# Nanobody edits against the gas vesicle protein GvpG

The target is gas vesicle protein GvpG from Brockia lithotrophica; the sequence below may be one domain of it.

Target sequence: MDAGTSDSIFYVRELLARFGARIYLGKRQWELEWMEEELDELFESGLILREEYLKAKRILSRELRELAHTSDVSESPAEGE

The site is a helix face bearing target Trp30, Glu33, Trp34, Glu37, Glu38, Glu41 and Glu44, plus a nearby loop with target Ala21 and Leu25. It is strongly acidic, with two exposed tryptophans.

The binder is a nanobody, numbered sequentially along its chain.

Starting design: QVQLQESGGGLVQAGGSLRLSCAASGRTFSTYAMGWFRQAPGKEREFVAAVSRRGRLTYNADSVKGRFTISRDNAKNTVSLQMNSLKPEDTAVYYCAAMRFLSLDGNQADYWGQGTQVTVSS

The two are predicted to dock like this:
């Protein structure tokens, strides 16, 4: 099984890359937020399947939650994701 | 076809402010992410700031964070760059760009404006 096949940020990056969306903004939080914006636009434009969209959204939501816990770990206890 | 026209450039003293504007004409402005890039003489064009298609998300290059603010008005088909606390290192030709999908690689924008010169003196 490929590392990027089912539940990895690589799935989302490859999906976006099919449309030329290569997102590197210098901060992981901002990259994830922009990736989600681009994903929403692709879906609303009819360029990706609902199945692809829902999977990518779930992955991005998880990554954003994990990043938020990392950003807050030094200041508060966080439930892991 | 999208046509982009920048305005607002000029000469300003270090610490000063300028507001650049980019007017878009032609096809639907709201289907493009918009960005500002700049190029100083002898240097490669570099990313400055970007705004998503709906205007919900904005990002700035590290070199301009806290000083520059990008915004867009889809009703008026414009994108703006408010530049505060200008430094001589900000001297460059500033280009407005339209991108179907955001790319910080300056070689992949679909449409470019003609550029507006910003010169920041000491």
């Amino acid at each position: 099984m490929d590392a990027g096949t089912s539940d990895s940020i690589f799935y989302v990056r490859e999906l976006l890359a099919r449309f030329g969306a290569r997102i590197y903004l210098g901060k992981r939080q901002w990259e994830l937020e922009w990736m989600e914006e681009e994903l929403d636009e692709l879906f609303e434009s009819g360029l990706i399947l609902r199945e692809e969209y829902l999977k990518a959204k779930r992955i991005l939501s998880r990554e954003l939650r994990e990043l938020a816990h990392t950003s807050d770990v030094s200041e508060s206890p966080a439930e892991g994701e | 076809q999208v046509q982009l026209q920048e305005s607002g450039g000029g000469l300003v003293q270090a610490g000063g402010s300028l507001r650049l504007s980019c007017a878009a004409s032609g096809r639907t402005f709201s289907t493009y992410a918009m960005g500002w890039f700049r190029q100083a003489p002898g240097k490669e064009r570099e990313f400055v700031a970007a705004v998503s298609r709906r205007g919900r998300l904005t990002y700035n290059a590290d070199s301009v964070k806290g000083r520059f603010t990008i915004s867009r008005d889809n009703a008026k088909n414009t994108v703006s760059l408010q530049m505060n606390s200008l430094k001589p290192e900000d001297t460059a030709v500033y280009y407005c760009a339209a991108m179907r999908f955001l790319s910080l690689d300056g070689n992949q924008a679909d449409y470019w404006g003609q550029g507006t010169q910003v010169t920041v003196s000491s």

In CDR2, Arg53 and Arg54 form salt bridges with the target's glutamates, while Ser52, Leu57 and Tyr59 sit around target Trp34. In CDR3, Phe101, Leu102 and Leu104 cover the loop. Every structure here, and every gain or loss, is a computed estimate, not a measurement; whether any design really binds is unknown.

## 1. Val51Tyr, Arg53Gly and Tyr59Arg

This mutant, with three CDR2 edits, is predicted to bind more weakly than the running best, which stays unchanged. Arg53 pairs with target Glu38 and Glu41, and Tyr59 packs on target Trp30 and Trp34 while hydrogen-bonding to Glu33 and the backbone of Trp30. Val51 has little contact. The mutant's own placement is uncertain, but glycine cannot replace arginine's charge, a likely part of the loss.

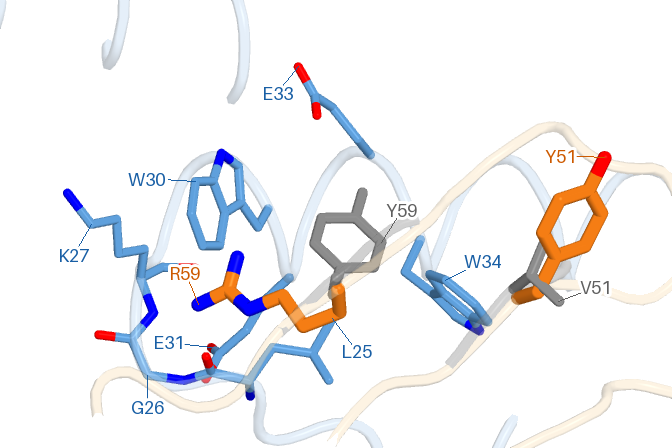
Close-up of Tyr59Arg and Val51Tyr laid onto the earlier pose, near target Trp30, Glu33 and Trp34; old side chains are gray, new ones orange and target residues blue. Here and below, any dashes link polar atoms that lie close in one sampled model; the discussion ignores those that don't recur across predictions.

## 2. Arg54Tyr, Tyr59Leu and Leu104Val

The calculation disfavors this mutant, and the running best stands. In CDR2, Arg54 bridges target Glu41 and Glu44, and Tyr59 contacts the two tryptophans; in CDR3, Leu104 packs on target Leu25. The new contacts cannot be modelled reliably. Leucine at 59 has no hydroxyl for hydrogen bonding, which may contribute, though the three edits are not separated.

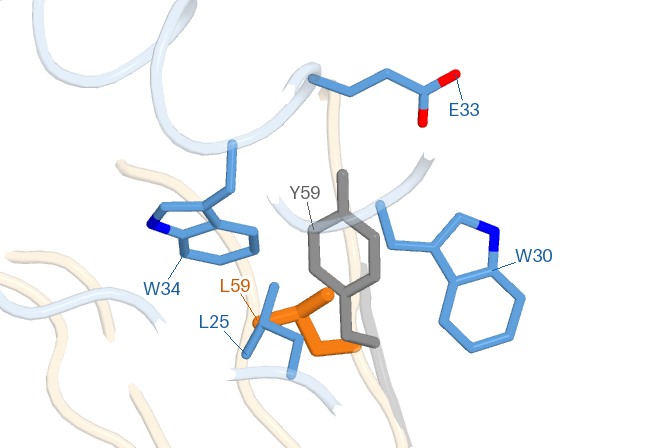
Close-up of Tyr59Leu laid onto the earlier pose, near target Leu25, Trp30, Glu33 and Trp34.

## 3. Ser52Thr and Leu57Ile

Together these CDR2 edits are predicted to destabilize the complex, so neither is kept. Ser52 packs on target Trp34 and Glu37 and hydrogen-bonds to Glu37; Leu57 packs on target Glu33 and Trp34. Both replacements are chemically close to the originals, and no trustworthy pose is available. The contacts do not explain the result.

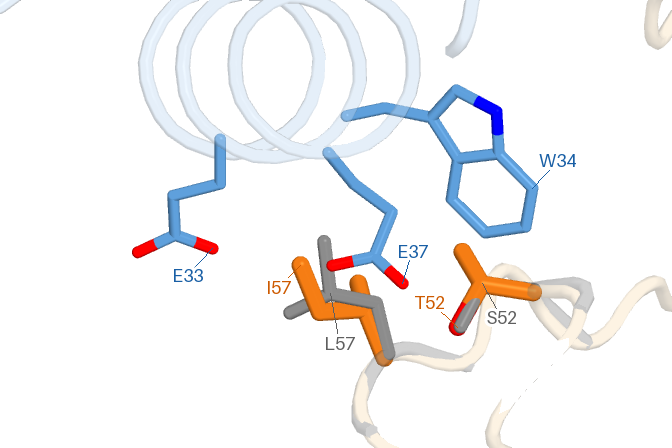
Close-up of Leu57Ile and Ser52Thr laid onto the earlier pose, near target Glu33, Trp34 and Glu37.

## 4. Arg53Lys, Arg56Tyr and Phe101His

The mutant is predicted to be damaging, and the running best remains. Arg53 holds target Glu38 and Glu41, Arg56 only grazes target Glu37, and Phe101 in CDR3 packs on target Ala21. Lysine keeps the positive charge at 53, so charge loss there is not the cause. Histidine is more polar than phenylalanine, which may suit Ala21 less well, but the new pose is unclear.

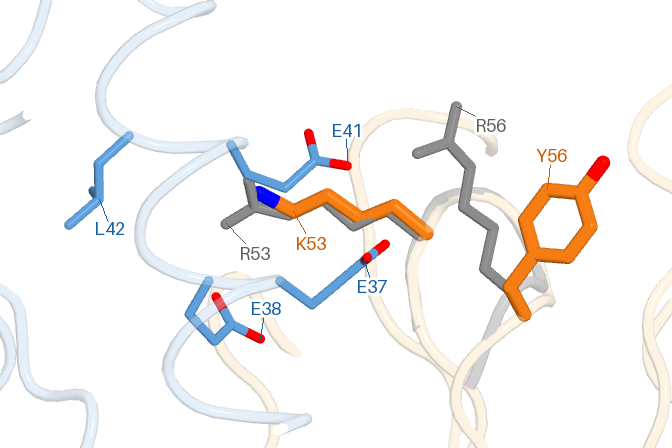
Close-up of Arg56Tyr and Arg53Lys laid onto the earlier pose, near target Glu37, Glu38, Glu41 and Leu42.

## 5. Ala33Thr and Arg54Lys

This pair, in CDR1 and CDR2, is favored by the calculation; both edits carry forward into a new running best. Ala33 has no steady target contact, whereas Thr33 packs on target Trp34. Lys54 keeps a salt bridge with target Glu44 but loses the one with Glu41. Tyr59 now hydrogen-bonds to the backbone of target Leu25. Threonine's larger side chain probably helps it reach the tryptophan, though the edits are untested singly.

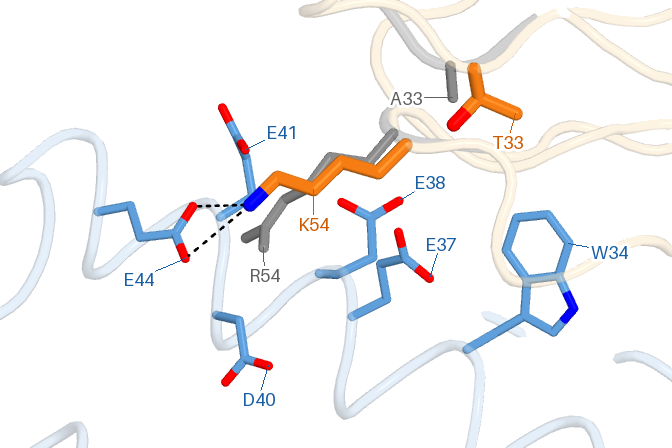
Close-up of Arg54Lys and Ala33Thr, near target Trp34, Glu37, Glu41 and Glu44.

## 6. Phe101Leu, Leu102Ser and Gln108Glu

With these three CDR3 edits, the mutant is predicted to bind much more weakly, and none is kept. Phe101 packs on target Ala21 and Glu38, Leu102 on target Leu25 and Trp34, and Gln108 lies loosely by target Gly20. The replacement contacts are unresolved. Serine is small and polar, so it probably covers the greasy Leu25 and Trp34 poorly.

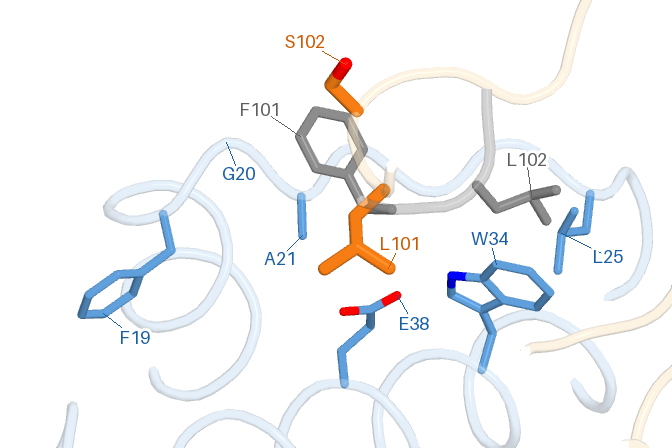
Close-up of Phe101Leu and Leu102Ser, near target Ala21, Leu25, Trp34 and Glu38.

## 7. Arg53Leu and Phe101Arg

This mutant is disfavored by the calculation; the running best holds. Arg53, in CDR2, makes a salt bridge with target Glu38 and packs on Glu41, while Phe101, in CDR3, packs on target Ala21 and Glu38. The edits move a positive charge from one loop to the other. Leucine cannot pair with the glutamates, a plausible cost, but no dependable pose shows what arginine does at 101.

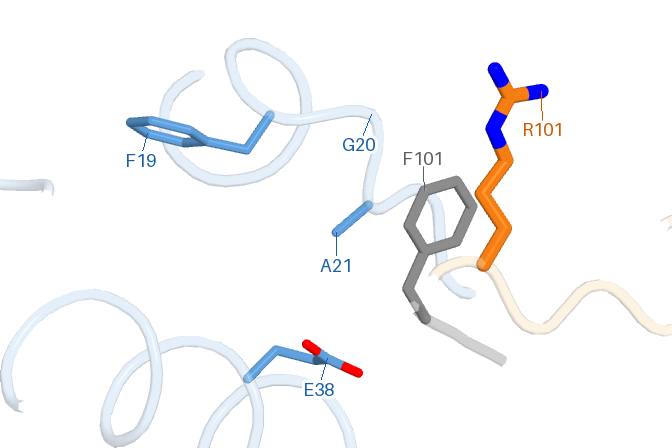
Close-up of Phe101Arg laid onto the earlier pose, near target Phe19, Gly20, Ala21 and Glu38.

## 8. Tyr59Leu and Phe101Leu

Replacing both aromatics with leucine is predicted to destabilize the complex, and the running best is retained. Tyr59 packs on target Leu25, Trp30 and Trp34 and hydrogen-bonds to the backbone of Leu25; Phe101 packs on target Ala21 and Glu38. Leucine is greasy but lacks an aromatic ring, which may matter at either position. The modelled contacts are too uncertain to say which.

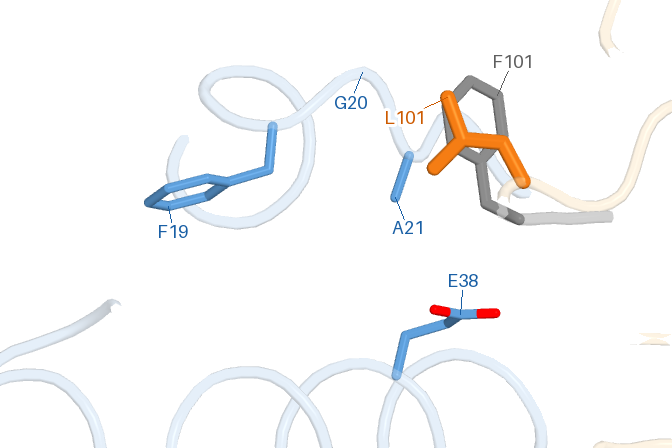
Close-up of Phe101Leu, near target Phe19, Gly20, Ala21 and Glu38.

## 9. Thr33Met and Lys54Asn

The mutant is predicted to be severely damaging, so Thr33 and Lys54 stay. Thr33 packs on target Trp34, and Lys54 forms a salt bridge with target Glu44. Asparagine is neutral and cannot keep that bridge, which probably contributes. Methionine's effect at 33 is unresolved, as the pose is unreliable.

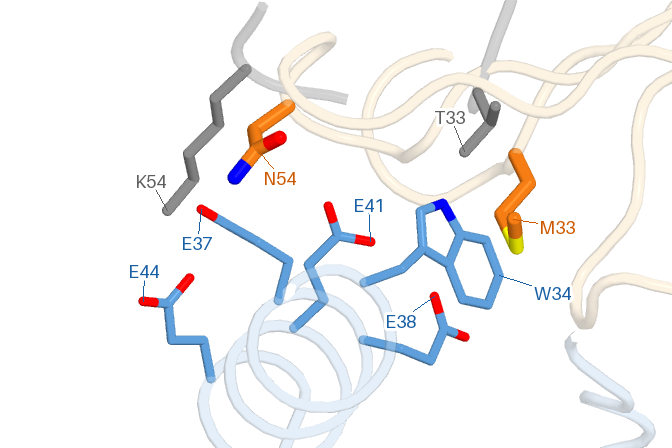
Close-up of Lys54Asn and Thr33Met, near target Trp34, Glu37 and Glu44.

## 10. Leu57Arg and Thr58Trp

Both edits are in CDR2, and the mutant is predicted to bind more weakly; neither is adopted. Leu57 packs on target Glu33, Trp34 and Glu37, whereas Thr58 makes only marginal contact with Trp34. Arginine might have been expected to suit the two glutamates, yet no clear pose shows it doing so. Tryptophan's bulk at 58 may be hard to fit.

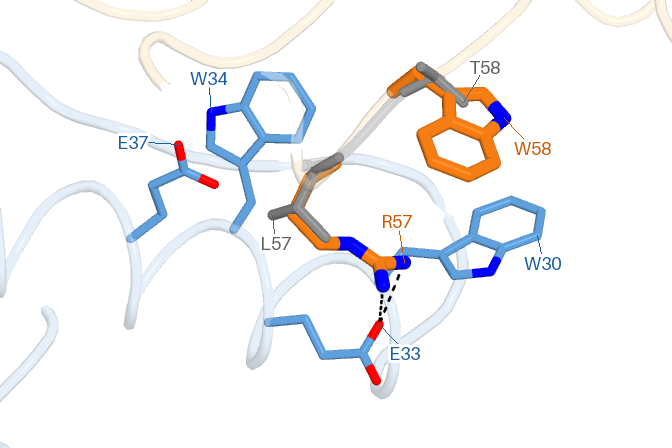
Close-up of Leu57Arg and Thr58Trp, near target Trp30, Glu33, Trp34 and Glu37.

## 11. Leu102Phe, Asn107Ser and Gln108Arg

This CDR3 mutant is predicted to stabilize the complex, and all three edits join the running best. Phe102 still packs on target Leu25 and Trp34, and its backbone now hydrogen-bonds to target Glu38. Position 107 has no steady contact before or after. Arg108 lies near target Arg22, a like-charge pairing that should not help by itself. Elsewhere, Arg53 and Arg100 gain salt bridges with target Glu41, and Arg100 hydrogen-bonds to Ser45. Phenylalanine's larger aromatic surface probably suits Leu25 and Trp34, but its share of the gain is unknown.

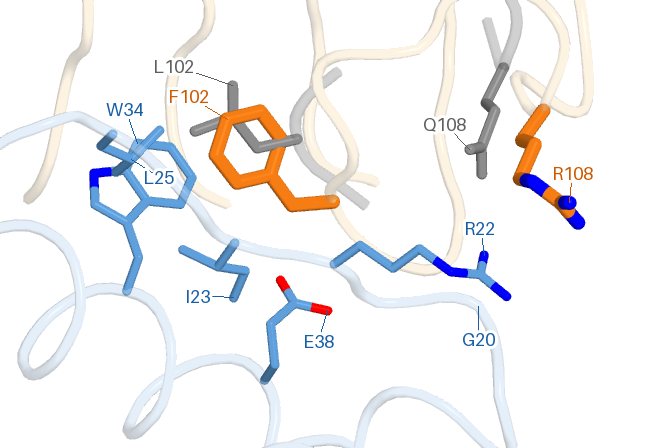
Close-up of Leu102Phe and Gln108Arg, near target Arg22, Leu25, Trp34 and Glu38.

## 12. Leu104Pro and Ala109Val

These CDR3 edits are predicted to be advantageous together, and both are carried forward. Pro104 packs on target Leu25 just as Leu104 did, and position 109 has no steady target contact either way. Phe101 gains packing on target Glu41. Proline is more rigid, so it may steady the loop, though the contacts do not establish this.

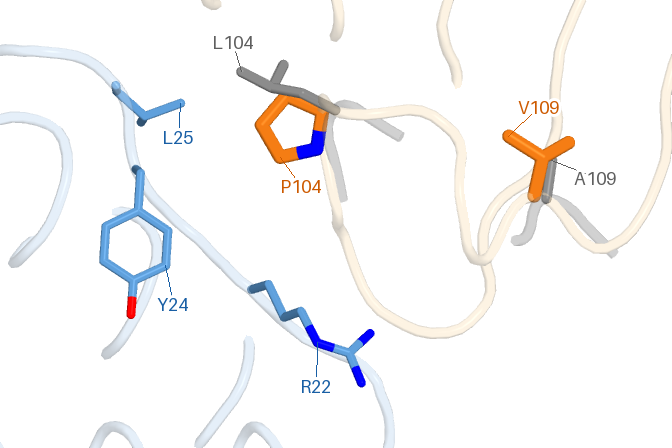
Close-up of Leu104Pro and Ala109Val, near target Arg22, Tyr24 and Leu25.

## 13. Thr58Leu, Phe101Arg and Pro104Tyr

The calculation strongly disfavors this mutant, leaving the running best in place. Phe101 now packs on target Phe19, Glu41, Leu42 and Leu47; Pro104 packs on target Leu25, and Thr58 only skims Trp34. A charged arginine is a poor match for the greasy residues around 101, a likely contributor. The new pose is not dependable.

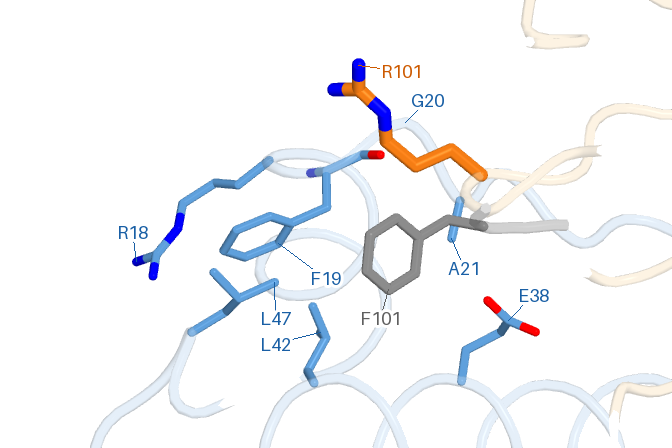
Close-up of Phe101Arg laid onto the earlier pose, near target Phe19, Ala21, Leu42 and Leu47.

## 14. Phe101Leu and Arg108Glu

This CDR3 pair is predicted to weaken binding greatly, and it is dropped. Phe101 packs among target Phe19, Glu41, Leu42 and Leu47, and Arg108 packs on target Gly20 close to Arg22. Glutamate would seem the better partner for Arg22, so local charge does not explain the loss. Leucine's smaller, non-aromatic side chain may fill the pocket less well, but the pose is unsettled.

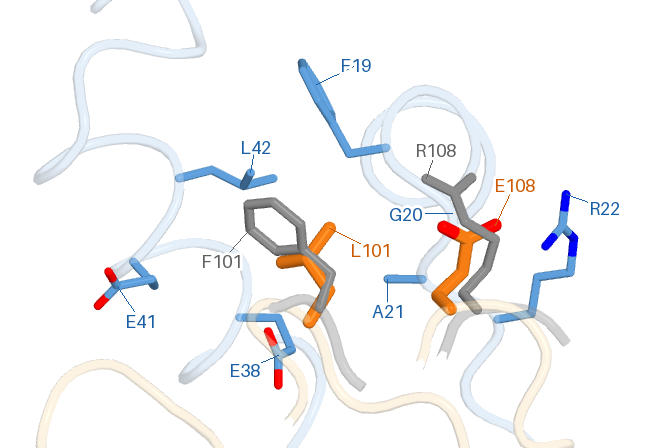
Close-up of Phe101Leu and Arg108Glu, near target Phe19, Arg22, Glu41 and Leu42.

## 15. Ser52Arg and Arg108Tyr

The mutant is predicted to be highly damaging, and the running best is unchanged. Ser52, in CDR2, packs on target Trp34; Arg108, in CDR3, packs on target Gly20 beside Arg22. Arginine at 52 adds charge near the acidic helix, but also much bulk where serine is small, which may be the problem. No firm contacts emerge for either replacement.

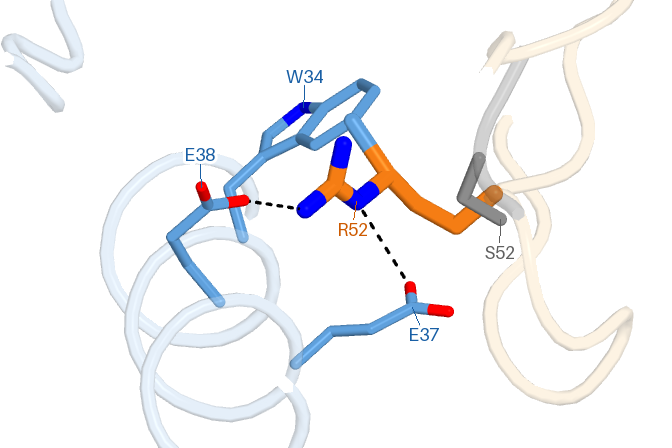
Close-up of Ser52Arg, near target Trp34, Glu37 and Glu38.

## 16. Ala50Trp, Phe101Met and Arg108Glu

This mutant is predicted to destabilize the complex severely, so its edits are discarded. The modelled pose shifts: Trp50 packs on target Leu47, Met101 touches Ser45 instead of Phe19, Glu41, Leu42 and Leu47, and Glu108 has no steady contact. Arg100 also loses its salt bridge with target Glu41 and its hydrogen bond to Ser45. The large tryptophan may force the shift, though the other edits could contribute.

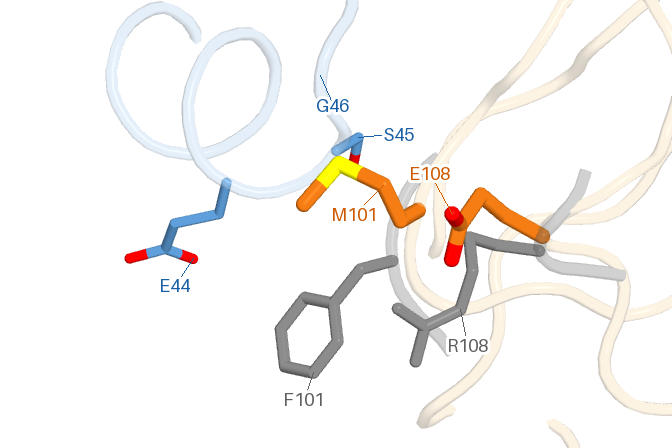
Close-up of Phe101Met and Arg108Glu, with the old binder laid onto the new pose, near target Glu44, Ser45 and Gly46.

## 17. Phe101Gly, Phe102Pro and Arg108Leu

The three CDR3 edits are, as a set, strongly disfavored by the calculation, and the running best survives. Phe101 packs on target Phe19, Glu41, Leu42 and Leu47; Phe102 packs on target Leu25 and Trp34, with a backbone hydrogen bond to Glu38. Glycine has no side chain to fill the first space, a probable loss. The replacement pose is unclear.

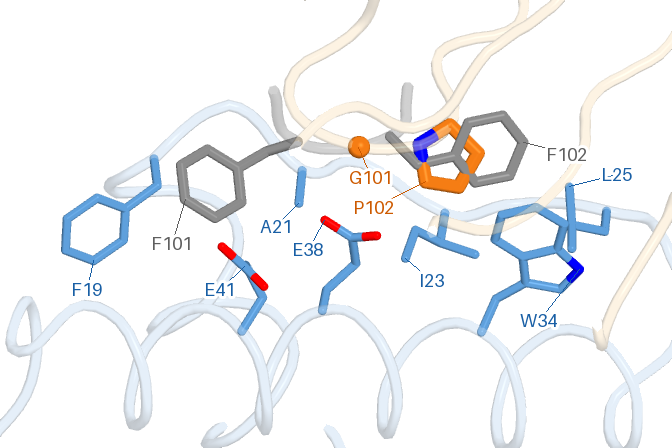
Close-up of Phe102Pro and Phe101Gly laid onto the earlier pose, near target Phe19, Leu25, Trp34 and Glu41.

## 18. Arg53Gly, Arg56Lys and Ser103Arg

A large loss of binding is predicted for this mutant, and nothing is kept. Arg53 forms salt bridges with target Glu38 and Glu41, Arg56 forms one with Glu37, and Ser103 makes slight contact with target Gly20 and Arg22. Glycine removes the charge at 53, a likely cost. Lysine preserves it at 56, and the model gives no reliable view of the new contacts.

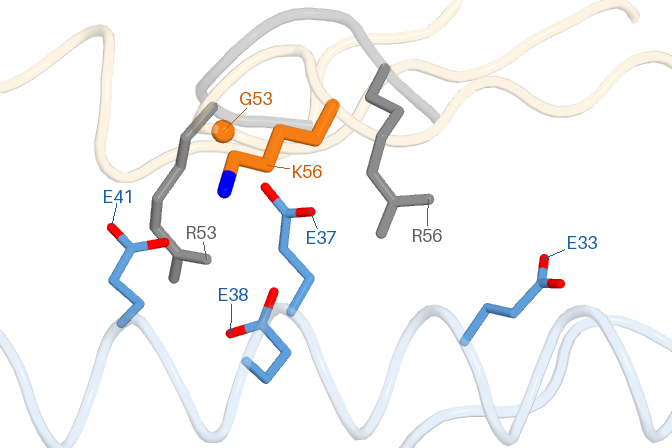
Close-up of Arg53Gly and Arg56Lys, near target Glu37, Glu38 and Glu41.

## 19. Thr33Tyr, Tyr59Ala and Phe101Ser

This mutant, edited in all three CDRs, is predicted to bind far more weakly, and the running best stays. Tyr33 packs on target Trp34 and Glu38 and hydrogen-bonds to Glu38, but Ala59 keeps only packing on Trp30. Ser101 swaps its greasy contacts for hydrogen bonds to the backbone of target Gly20 and Arg22. The pose shifts, and Arg53 and Arg100 lose their salt bridges with target Glu41. Gains at Ser52 and Lys54 do not compensate, probably because two large aromatic side chains are gone.

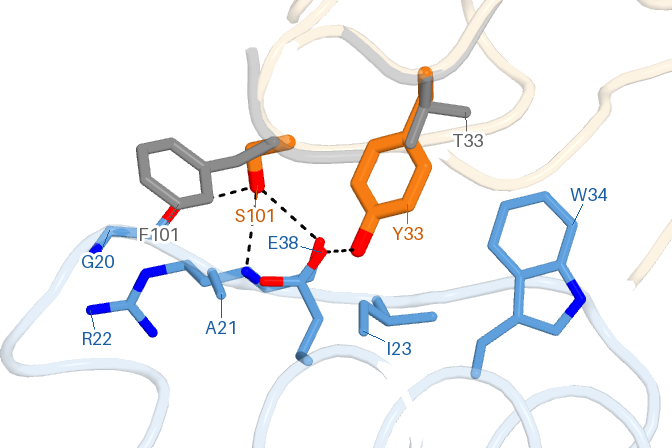
Close-up of Phe101Ser and Thr33Tyr, with the old binder laid onto the new pose, near target Gly20, Arg22, Trp34 and Glu38.

## The overall best design

The best design is the mutant from section 12. It carries Ala33Thr, Arg54Lys, Leu102Phe, Leu104Pro, Asn107Ser, Gln108Arg and Ala109Val, and is predicted to bind far more tightly than the start. Its modelled interface is only moderately confident.

Final design: QVQLQESGGGLVQAGGSLRLSCAASGRTFSTYTMGWFRQAPGKEREFVAAVSRKGRLTYNADSVKGRFTISRDNAKNTVSLQMNSLKPEDTAVYYCAAMRFFSPDGSRVDYWGQGTQVTVSS

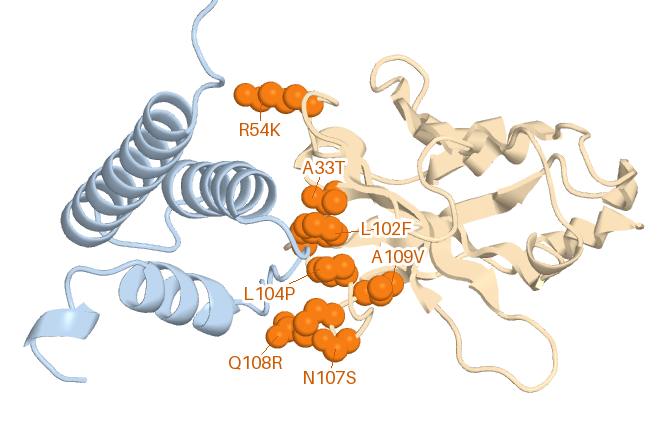
The whole final complex, with the target pale blue, the binder pale orange and side chains that differ from the start as orange spheres.

## What this target wants from a binder

The predictions favor positive charge facing the acidic helix. Arg53 meets target Glu38 and Glu41, Arg56 meets Glu37, and Arg100 meets Glu41. No replacement at 53 or 56 is favored, even lysine, although each came with other edits. Position 54 accepts lysine, while mutants with tyrosine or asparagine there do worse.

They also favor large aromatics over the greasy patches. Phe101 sits among target Phe19, Leu42 and Leu47, and every mutant replacing it loses, whether with leucine, methionine, histidine, arginine, serine or glycine. Tyr59 combines packing on target Leu25, Trp30 and Trp34 with a hydrogen bond, and arginine, leucine and alanine all appear in losing mutants. Phe102 suits target Leu25 and Trp34; serine and proline at 102 appear only in mutants that do much worse.

Around target Trp34, the predictions favor threonine at 33, serine at 52 and leucine at 57. Proline at 104 is favored beside target Leu25, where valine and tyrosine fare poorly in combination. Arg108 remains a puzzle: it lies near target Arg22, yet mutants with glutamate, tyrosine or leucine there all lose badly.

What to avoid, then, is removing positive charge from 53 or 54, shrinking or charging 101, and adding bulk at 50, 52 or 58. Because edits were always combined, these are leads for single-edit tests, not settled rules.